The target is a phosphoribosyltransferase domain-containing protein from an Acidobacteriota bacterium.

Target sequence: MRRAIATRSSLRKKIKKTFSEKAIAKRIAKLGATIRKDAGDSHVLLLGILKGASFFLADLARAIPGEVSYGFIDVVRETADTEVAAATQINFLSWINISGKNVYLLKDVVSSGVIENYLLTQLRQKKPANLKLVALLDRADLRTVDISPDYSAFKVDHGGSYVGYGLELEGKHGNLPWIGRM

Starting minibinder: QLSLWDKVAEKGLVVEEGEVTIKDPNFVGPVVEAIQKEAAKEGLDVVFQLFIDKKKYVILRYKVYRPQ

Predicted starting complex, target first:
């Protein structure tokens, strides 16, 4: 009886810290310098894909020297009767003009690359001067399309779920200042 | 809530709807562009939804609509 109760209590999922707050800060600073070098003196526009890229966008915008603006793309996920479904709708374009701008699309995790490839195709039609994909986590082992992030903070090959630094699992753990896996 | 997908339907602007299953996700871009190109010949716009099923196929839903 006591062991059965303790066993249920001890089965609570444990989060393994993978990237510390300090490690994230170092990578963000390096990405900021890299993006400024890539952009030269041009104004940089960051587009963050909600909501997982929120922390990444906030820190990266502050880490890029010079003029930076930012906006958001809302990617609506819809659960269908099929087991996995993701509905993609771009909800920002009515108020953000990206034509002729130096644009960096920010994603929390790039796995299959399908959503990112679709977004890049749609955004290219708006004729930005430059368009690049920046990932917080690049899971290249899960890729199913022929794209890759132009830049990434971390490359990972673990198949588990990542949480923290804006990444949620079941609405939880997104406010951790570090990235862990479950 | 106020997505373009929902707005065009609420305003009665939709001319055509469809769904395409794309087994090779590399073709999502070309298929989207082809649908947009055909609609543009009639002066129409297109809005899309993407689903990824269990087999990793992409189910592309679209609405062809009259721009305002």
């Amino acid at each position: 009886m006591r062991r059965a109760i303790a066993t249920r209590s001890s089965l609570r999922k444990k989060i393994k810290k993978t990237f510390s707050e300090k490690a994230i800060a170092k990578r963000i600073a390096k990405l900021g310098a890299t993006i400024r070098k890539d952009a030269g003196d041009s104004h940089v526009l960051l587009l963050g894909i909600l909501k997982g890229a929120s922390f990444f966008l906030a820190d990266l915008a502050r880490a890029i020297p010079g003029e930076v603006s930012y906006g958001f793309i809302d990617v609506v996920r819809e659960t269908a009767d099929t087991e996995v479904a993701a509905a993609t709708q771009i909800n920002f374009l009515s108020w953000i003009n990206i034509s002729g701008k130096n644009v960096y699309l920010l994603k929390d995790v790039v796995s299959s690359g399908v959503i990112e490839n679709y977004l890049l195709t749609q955004l290219r039609q708006k004729k930005p001067a430059n368009l690049k994909l920046v990932a917080l986590l690049d899971r290249a082992d899960l890729r199913t399309v022929d794209i890759s992030p132009d830049y990434s903070a971390f490359k990972v090959d673990h198949g588990g779920s990542y949480v923290g630094y804006g990444l949620e699992l079941e609405g939880k753990h997104g406010n951790l200042p570090w990235i862990g896996r479950m | 809530q106020l997505s373009l997908w929902d707005k065009v339907a609420e305003k009665g602007l939709v001319v055509e709807e469809g769904e395409v299953t794309i087994k090779d996700p590399n073709f999502v871009g070309p298929v989207v562009e082809a649908i947009q190109k055909e609609a543009a010949k009639e002066g129409l716009d297109v809005v899309f939804q993407l689903f990824i099923d269990k087999k990793k196929y992409v189910i592309l839903r679209y609405k062809v609509y009259r721009p305002q």

All structures and outcomes here were computed, not measured, with each design judged at its predicted interface.

Step 1 made the binder replacements Leu4Ile/Phe48Tyr. Leu4 had grazed target Gln89 and Asn91, and Phe48 had rested on target Tyr118. Owing to the pair, the predicted complex weakened, and the starting design remained the parent. No reliable pose emerged, leaving the cause open.

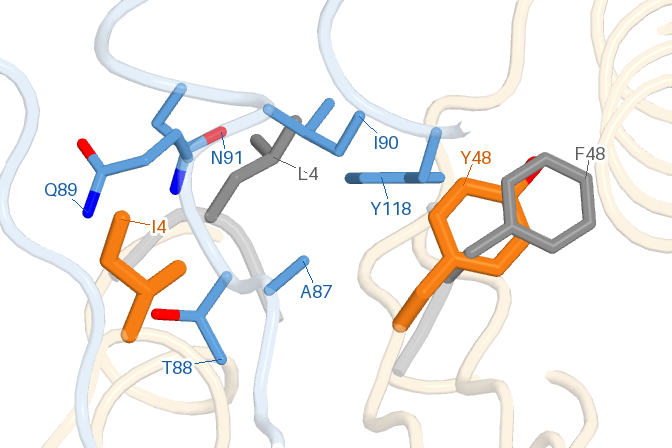
Phe48Tyr and Leu4Ile near target Gln89, Asn91 and Tyr118, with old side chains gray, new ones orange and target residues blue. Throughout, dashed lines are the polar contacts of just the one model drawn; the description keeps to bonds found in a majority of the models.

Step 2 tried Leu50Ala. Leu50, in the binder's second strand, had paired its backbone with target Ala87 and leaned on target Tyr118. Predicted binding suffered, and the parent stood. The variant could not be placed with confidence, but alanine probably left too little hydrophobic bulk against the ring.

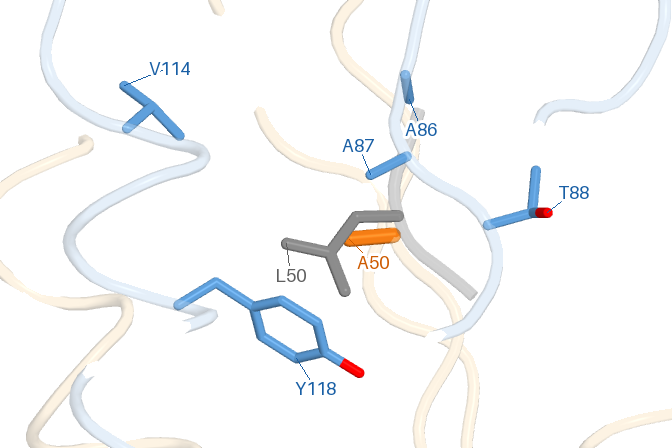
Leu50Ala near target Ala87, Val114 and Tyr118.

Step 3 combined Asn26His/Gln49Met. Asn26 had lain against target Val145 and Asp146, hydrogen-bonding to the latter's backbone, while Gln49 had brushed target Glu78 and Ala87 through Gln89. By the model's reckoning, the variant bound more weakly than the parent and was dropped. Its pose was uncertain, though histidine may have failed to reproduce the asparagine's bond.

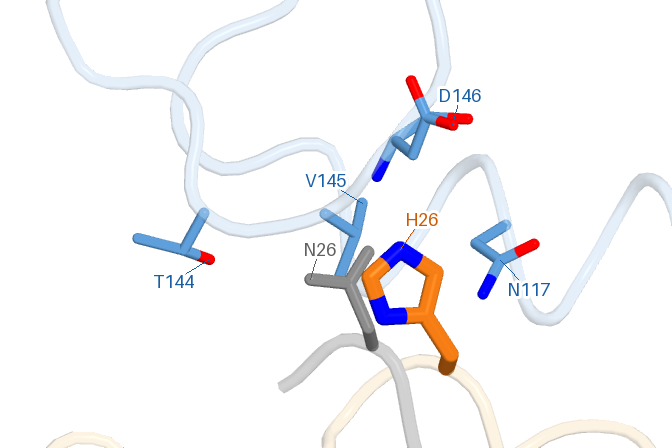
Asn26His near target Val145 and Asp146.

Step 4 tested Phe48Met/Ile52Val in the second strand, where the old residues had met target Tyr118 and Val114, respectively. The pair rendered the modelled binder less sticky and was discarded. Without a trustworthy pose, the loss of an aromatic ring could not be separated from the loss of a methyl group.

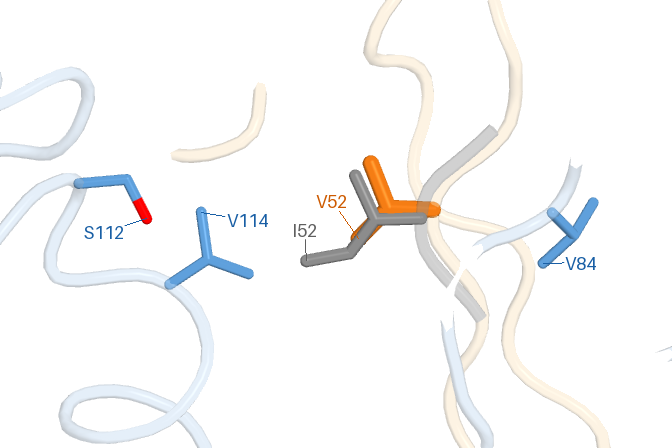
Ile52Val near target Val84, Ser112 and Val114.

Step 5 introduced Ser3Val/Asn26Gln/Lys54Asp. Ser3 had hydrogen-bonded to target Gln89, Asn26 had held the target's Asp146 backbone, and Lys54 had formed a salt bridge with target Glu83. The predicted binding outlook was negative, so the parent stayed. No dependable pose resulted. Valine lacks serine's hydroxyl and aspartate could repel that glutamate, but neither effect was isolated.

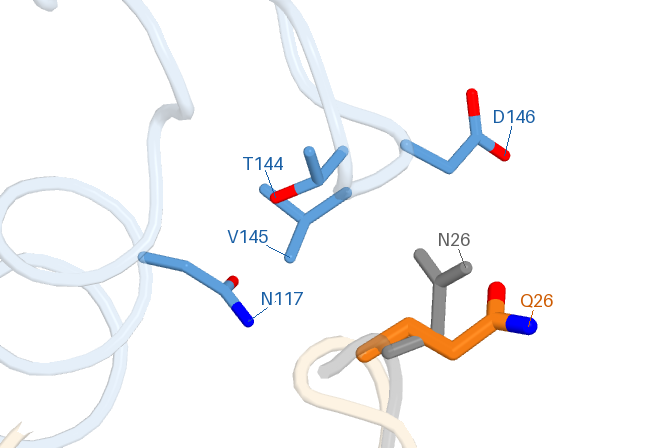
Asn26Gln near target Val145 and Asp146.

Step 6 made Ile52Tyr alone, at a residue that had rested on target Val114. The replacement was predicted to enhance affinity, and the variant became the parent. Tyrosine kept the same partner, perhaps covering the valine more fully with its broad ring.

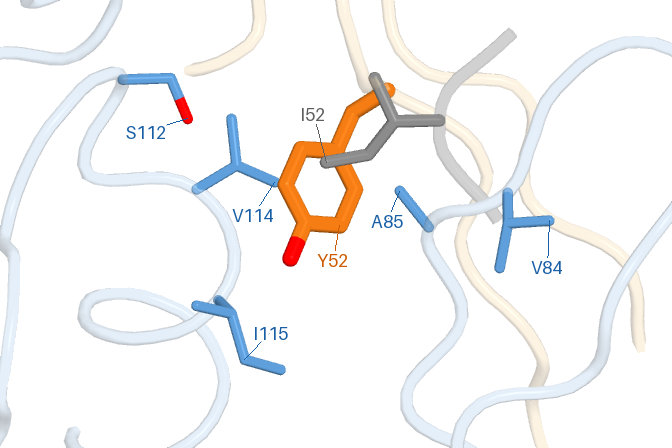
Ile52Tyr near target Val114 and Ile115.

Step 7 paired Glu33Leu/Gln49Met. Glu33, on the binder's second helix, had touched target Thr121; in this parent, Gln49 had hydrogen-bonded to target Glu78 and lain against target Thr88. With these replacements the modelled complex strengthened, and both were kept. Leu33 reached target Gln125 as well as Thr121, whereas Met49 only skimmed its partners. A nonpolar side chain plausibly suited that face of the target's helix. Methionine's acceptance here also cast suspicion on His26 in step 3.

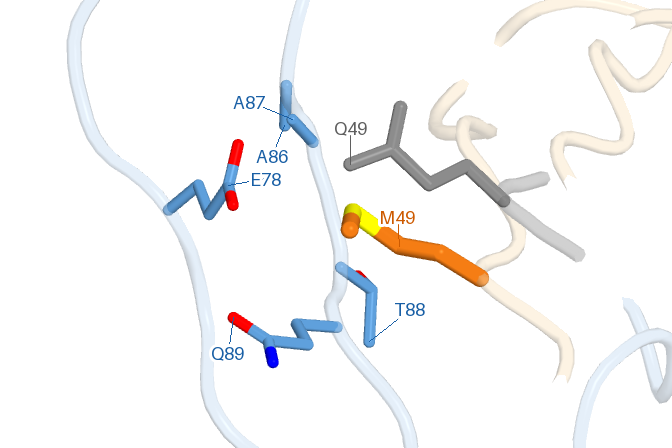
Gln49Met near target Glu78 and Thr88.

Step 8 tried Gly29Pro/Tyr65Arg. Gly29 had just reached target Thr121, and Tyr65 had made no lasting contact. Computed binding improved, giving a new parent. Pro29 settled on Thr121, while Arg65 remained outside the interface. Elsewhere, binder Val47 met target Gln89, and binder Tyr52 lost a contact with target Ile115. Proline's ring probably filled space that glycine had left empty, though arginine may have helped indirectly.

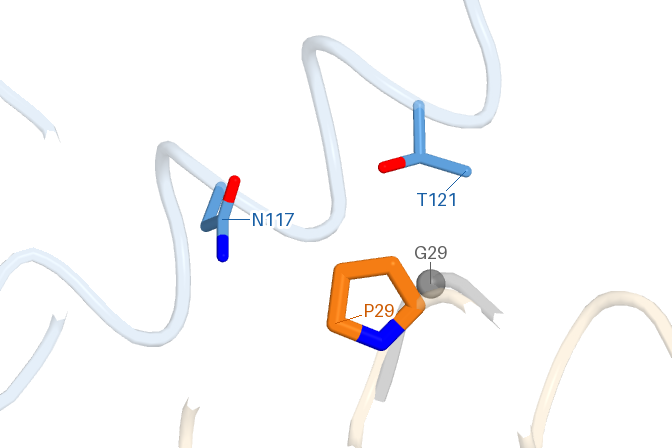
Gly29Pro near target Asn117 and Thr121.

Step 9 tested Leu33Ala/Phe51Tyr. Leu33 had covered target Thr121 and Gln125, and Phe51 had sat on target Ala87. The model rated the variant a weaker binder than the parent, and it was set aside. Tyr51 hydrogen-bonded to target Glu78 and met target Val84, but Ala33 lost touch with the target. The missing helix contact may have outweighed the new bond.

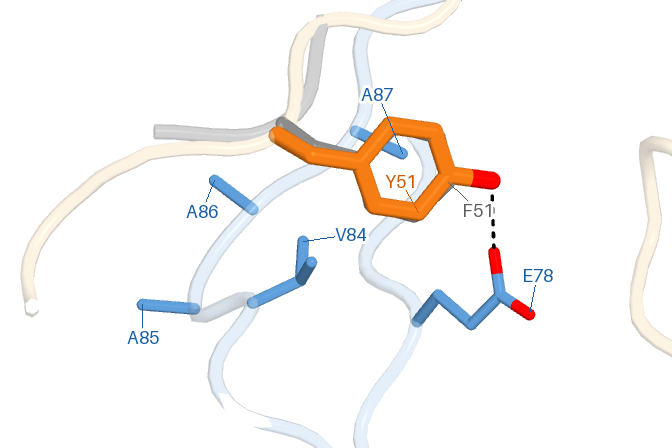
Phe51Tyr near target Glu78, Val84 and Ala87.

Step 10 made Phe51Leu/Tyr52Glu, where the old rings had rested on target Ala87 and Val114, respectively. Together they made the binder stickier in the prediction and were carried forward. Leu51 touched target Val84 and Ala87. Glu52 kept Val114, hydrogen-bonded to target Ser112 and paired its backbone with target Ala85 and Ala86. Binder Leu50 now paired with target Thr88, and binder Ser3 and Leu4 bonded to target Gln89 and Asn91, although binder Val47 left Gln89. Fuller strand pairing likely helped, with glutamate offering both a nonpolar stem and a polar tip.

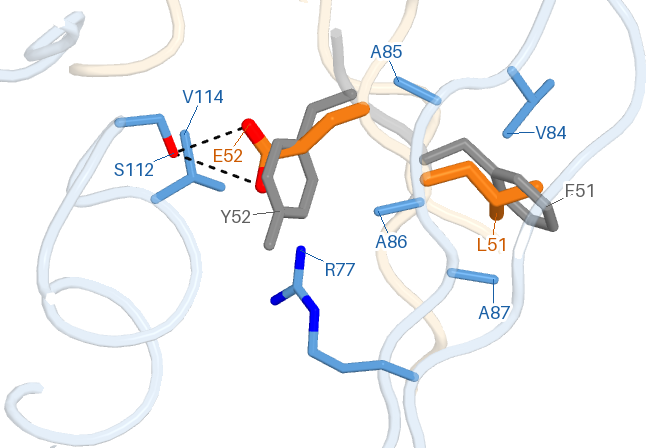
Tyr52Glu and Phe51Leu near target Val84, Ala85, Ala86, Ala87, Ser112 and Val114.

Step 11 combined Val46Ala/Leu50Ile. Val46 had lacked a stable contact, while Leu50 had engaged the target's Thr88 backbone and Tyr118 ring. The computed outlook was neutral, and the parent was retained. Ile50 preserved both contacts and added target Ile115, and binder Pro29 reached target Asn117. However, binder Phe48 left Tyr118 and binder Gln36 lost its bond to target Gln125, so gains and losses may have cancelled.

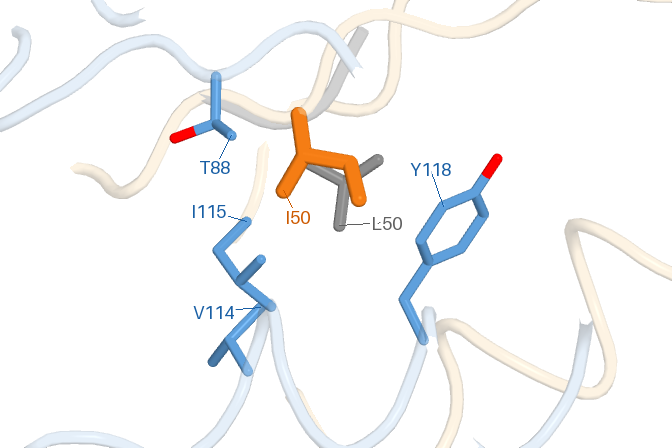
Leu50Ile near target Thr88, Ile115 and Tyr118.

Step 12 introduced Leu4Ser/Asn26Arg. Both old residues had made hydrogen bonds involving backbone, Leu4 with target Asn91 and Asn26 with target Asp146. The pair was predicted to reduce affinity sharply and was rejected. Ser4 only grazed target Val76 and Glu78. Arg26 stayed on target Val145 but traded the backbone bond for a salt bridge with Asp146. Binder Ser3, Glu52 and Lys54 also lost bonds to target Gln89, Ala85 and Thr82, respectively, suggesting a broad loosening that one charge pair could not repay.

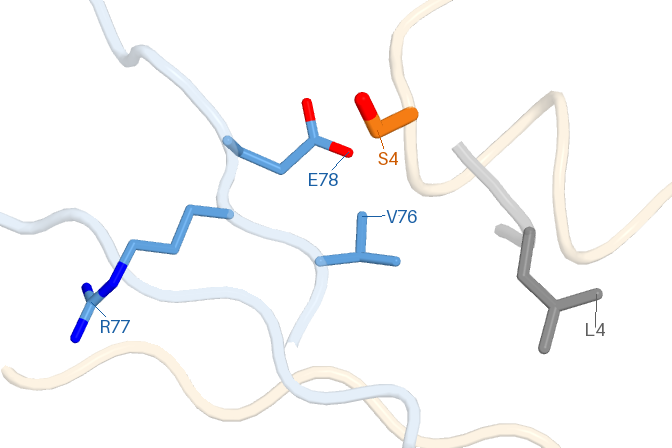
Leu4Ser near target Val76, Arg77 and Glu78, with the old binder laid onto the new pose.

Step 13 tried Pro25Asp/Glu52Asp. Pro25 had lightly touched target Val114, Thr144 and Val145; Glu52 had engaged target Ala85, Ala86, Ser112 and Val114. Owing to these replacements, the modelled complex weakened greatly, and the parent stood. No credible pose remained. Asp52 may have been too short to reach Ser112, or Asp25 may have brought charge too near the target's valines.

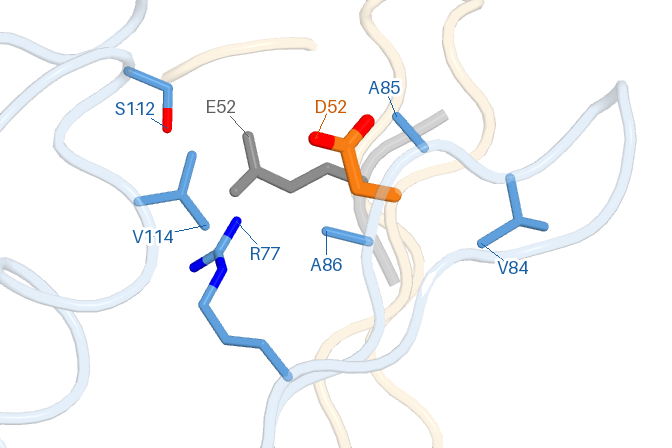
Glu52Asp near target Ala85, Ala86, Ser112 and Val114, with the variant laid onto the parent's pose.

Step 14 made Val32Ala/Leu50Ile/Asp53Thr. Val32 and Leu50 had both leaned on target Tyr118, and Asp53 had skirted target Glu83 and Ala85. Predicted binding improved, and the variant became the parent. Ala32 still met Tyr118, Ile50 again added target Ile115, and Thr53 stayed peripheral. Binder Leu4, Pro29 and Lys54 gained packing on target Asn91, Asn117 and Glu83, respectively, while hydrogen bonds to target Gln89, Asn91 and Gln125 disappeared. Since Ile50 had brought no net gain in step 11, its companions probably mattered, perhaps by making room around Tyr118 or removing an acid near Glu83.

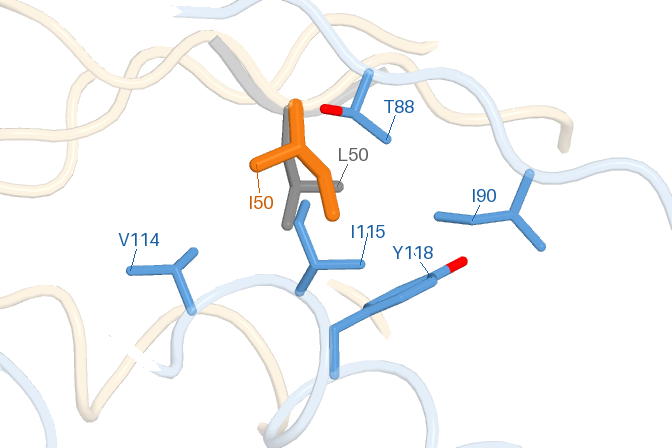
Leu50Ile near target Thr88, Ile115 and Tyr118.

Step 15 tested Ser3Thr/Val47Ser. Ser3 had by now bonded to target Glu78, and Val47 had brushed target Gln89. By the model's reckoning, the variant bound about as well as the parent, which was kept. Thr3 met target Val76 and hydrogen-bonded to Gln89, while Ser47 had no lasting contact. One bond had apparently substituted for another.

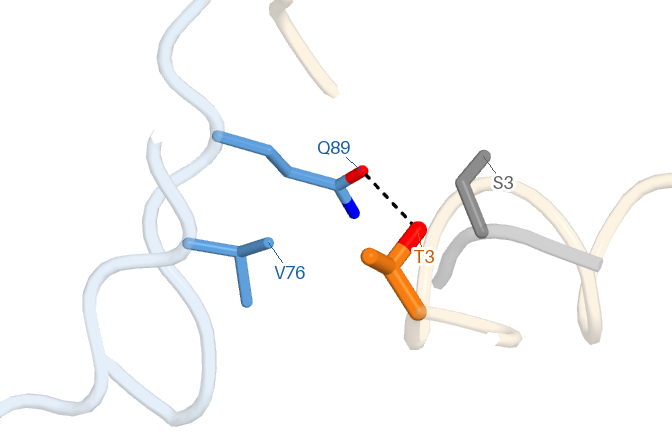
Ser3Thr near target Val76 and Gln89, with the old binder laid onto the new pose.

Step 16 paired Asp45Glu/Val46Ala, at positions with no persistent target contact. The modelled binder was neither more nor less sticky, so the parent stayed. Both new residues remained clear of the target, which probably explained the tolerance. Binder Lys54 gained a hydrogen bond to the target's Asp81 backbone without evident benefit.

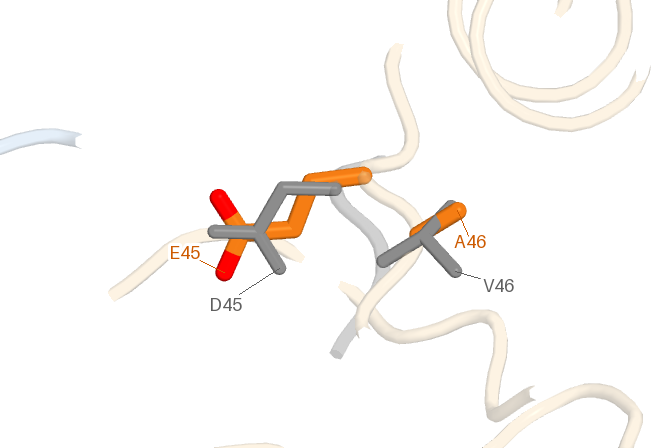
Asp45Glu and Val46Ala, with no target residue close enough to be drawn.

The best design came from step 14, with a confidently modelled interface and far better predicted binding than the start. It carried Gly29Pro/Val32Ala/Glu33Leu/Gln49Met/Leu50Ile/Phe51Leu/Ile52Glu/Asp53Thr/Tyr65Arg.

Final sequence: QLSLWDKVAEKGLVVEEGEVTIKDPNFVPPVALAIQKEAAKEGLDVVFMILETKKKYVILRYKVRRPQ

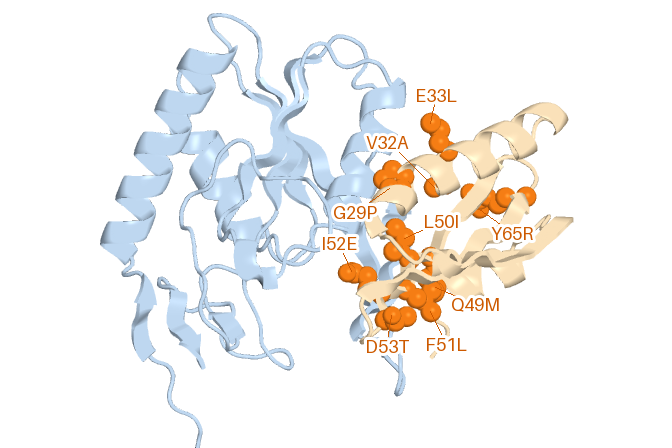
The final complex, with the target pale blue, the binder pale orange and side chains that differ from the start as orange spheres.

The predictions favored a binder that paired a strand with target Ala85 through Thr88 and covered the helix around target Tyr118. That cover came from binder Val28, Ala32, Phe48 and a bulky aliphatic residue at 50, with Pro29 and Leu33 extending it over target Thr121 and Gln125. Binder position 51 suited leucine, and 52 a side chain long enough to cover target Val114, best of all a glutamate that also reached target Ser112. At the edges, the favored designs kept binder Leu4 on target Asn91, Asn26 on the target's Asp146 backbone and Lys54 beside target Glu83, while binder positions 45 to 47 tolerated change.

The clearest thing to avoid was alanine at binder position 50. Alanine at 33, valine or aspartate at 52, aspartate at 25 or 54, and any replacement of Leu4, Asn26 or Phe48 appeared only in disfavored variants, though always alongside other replacements.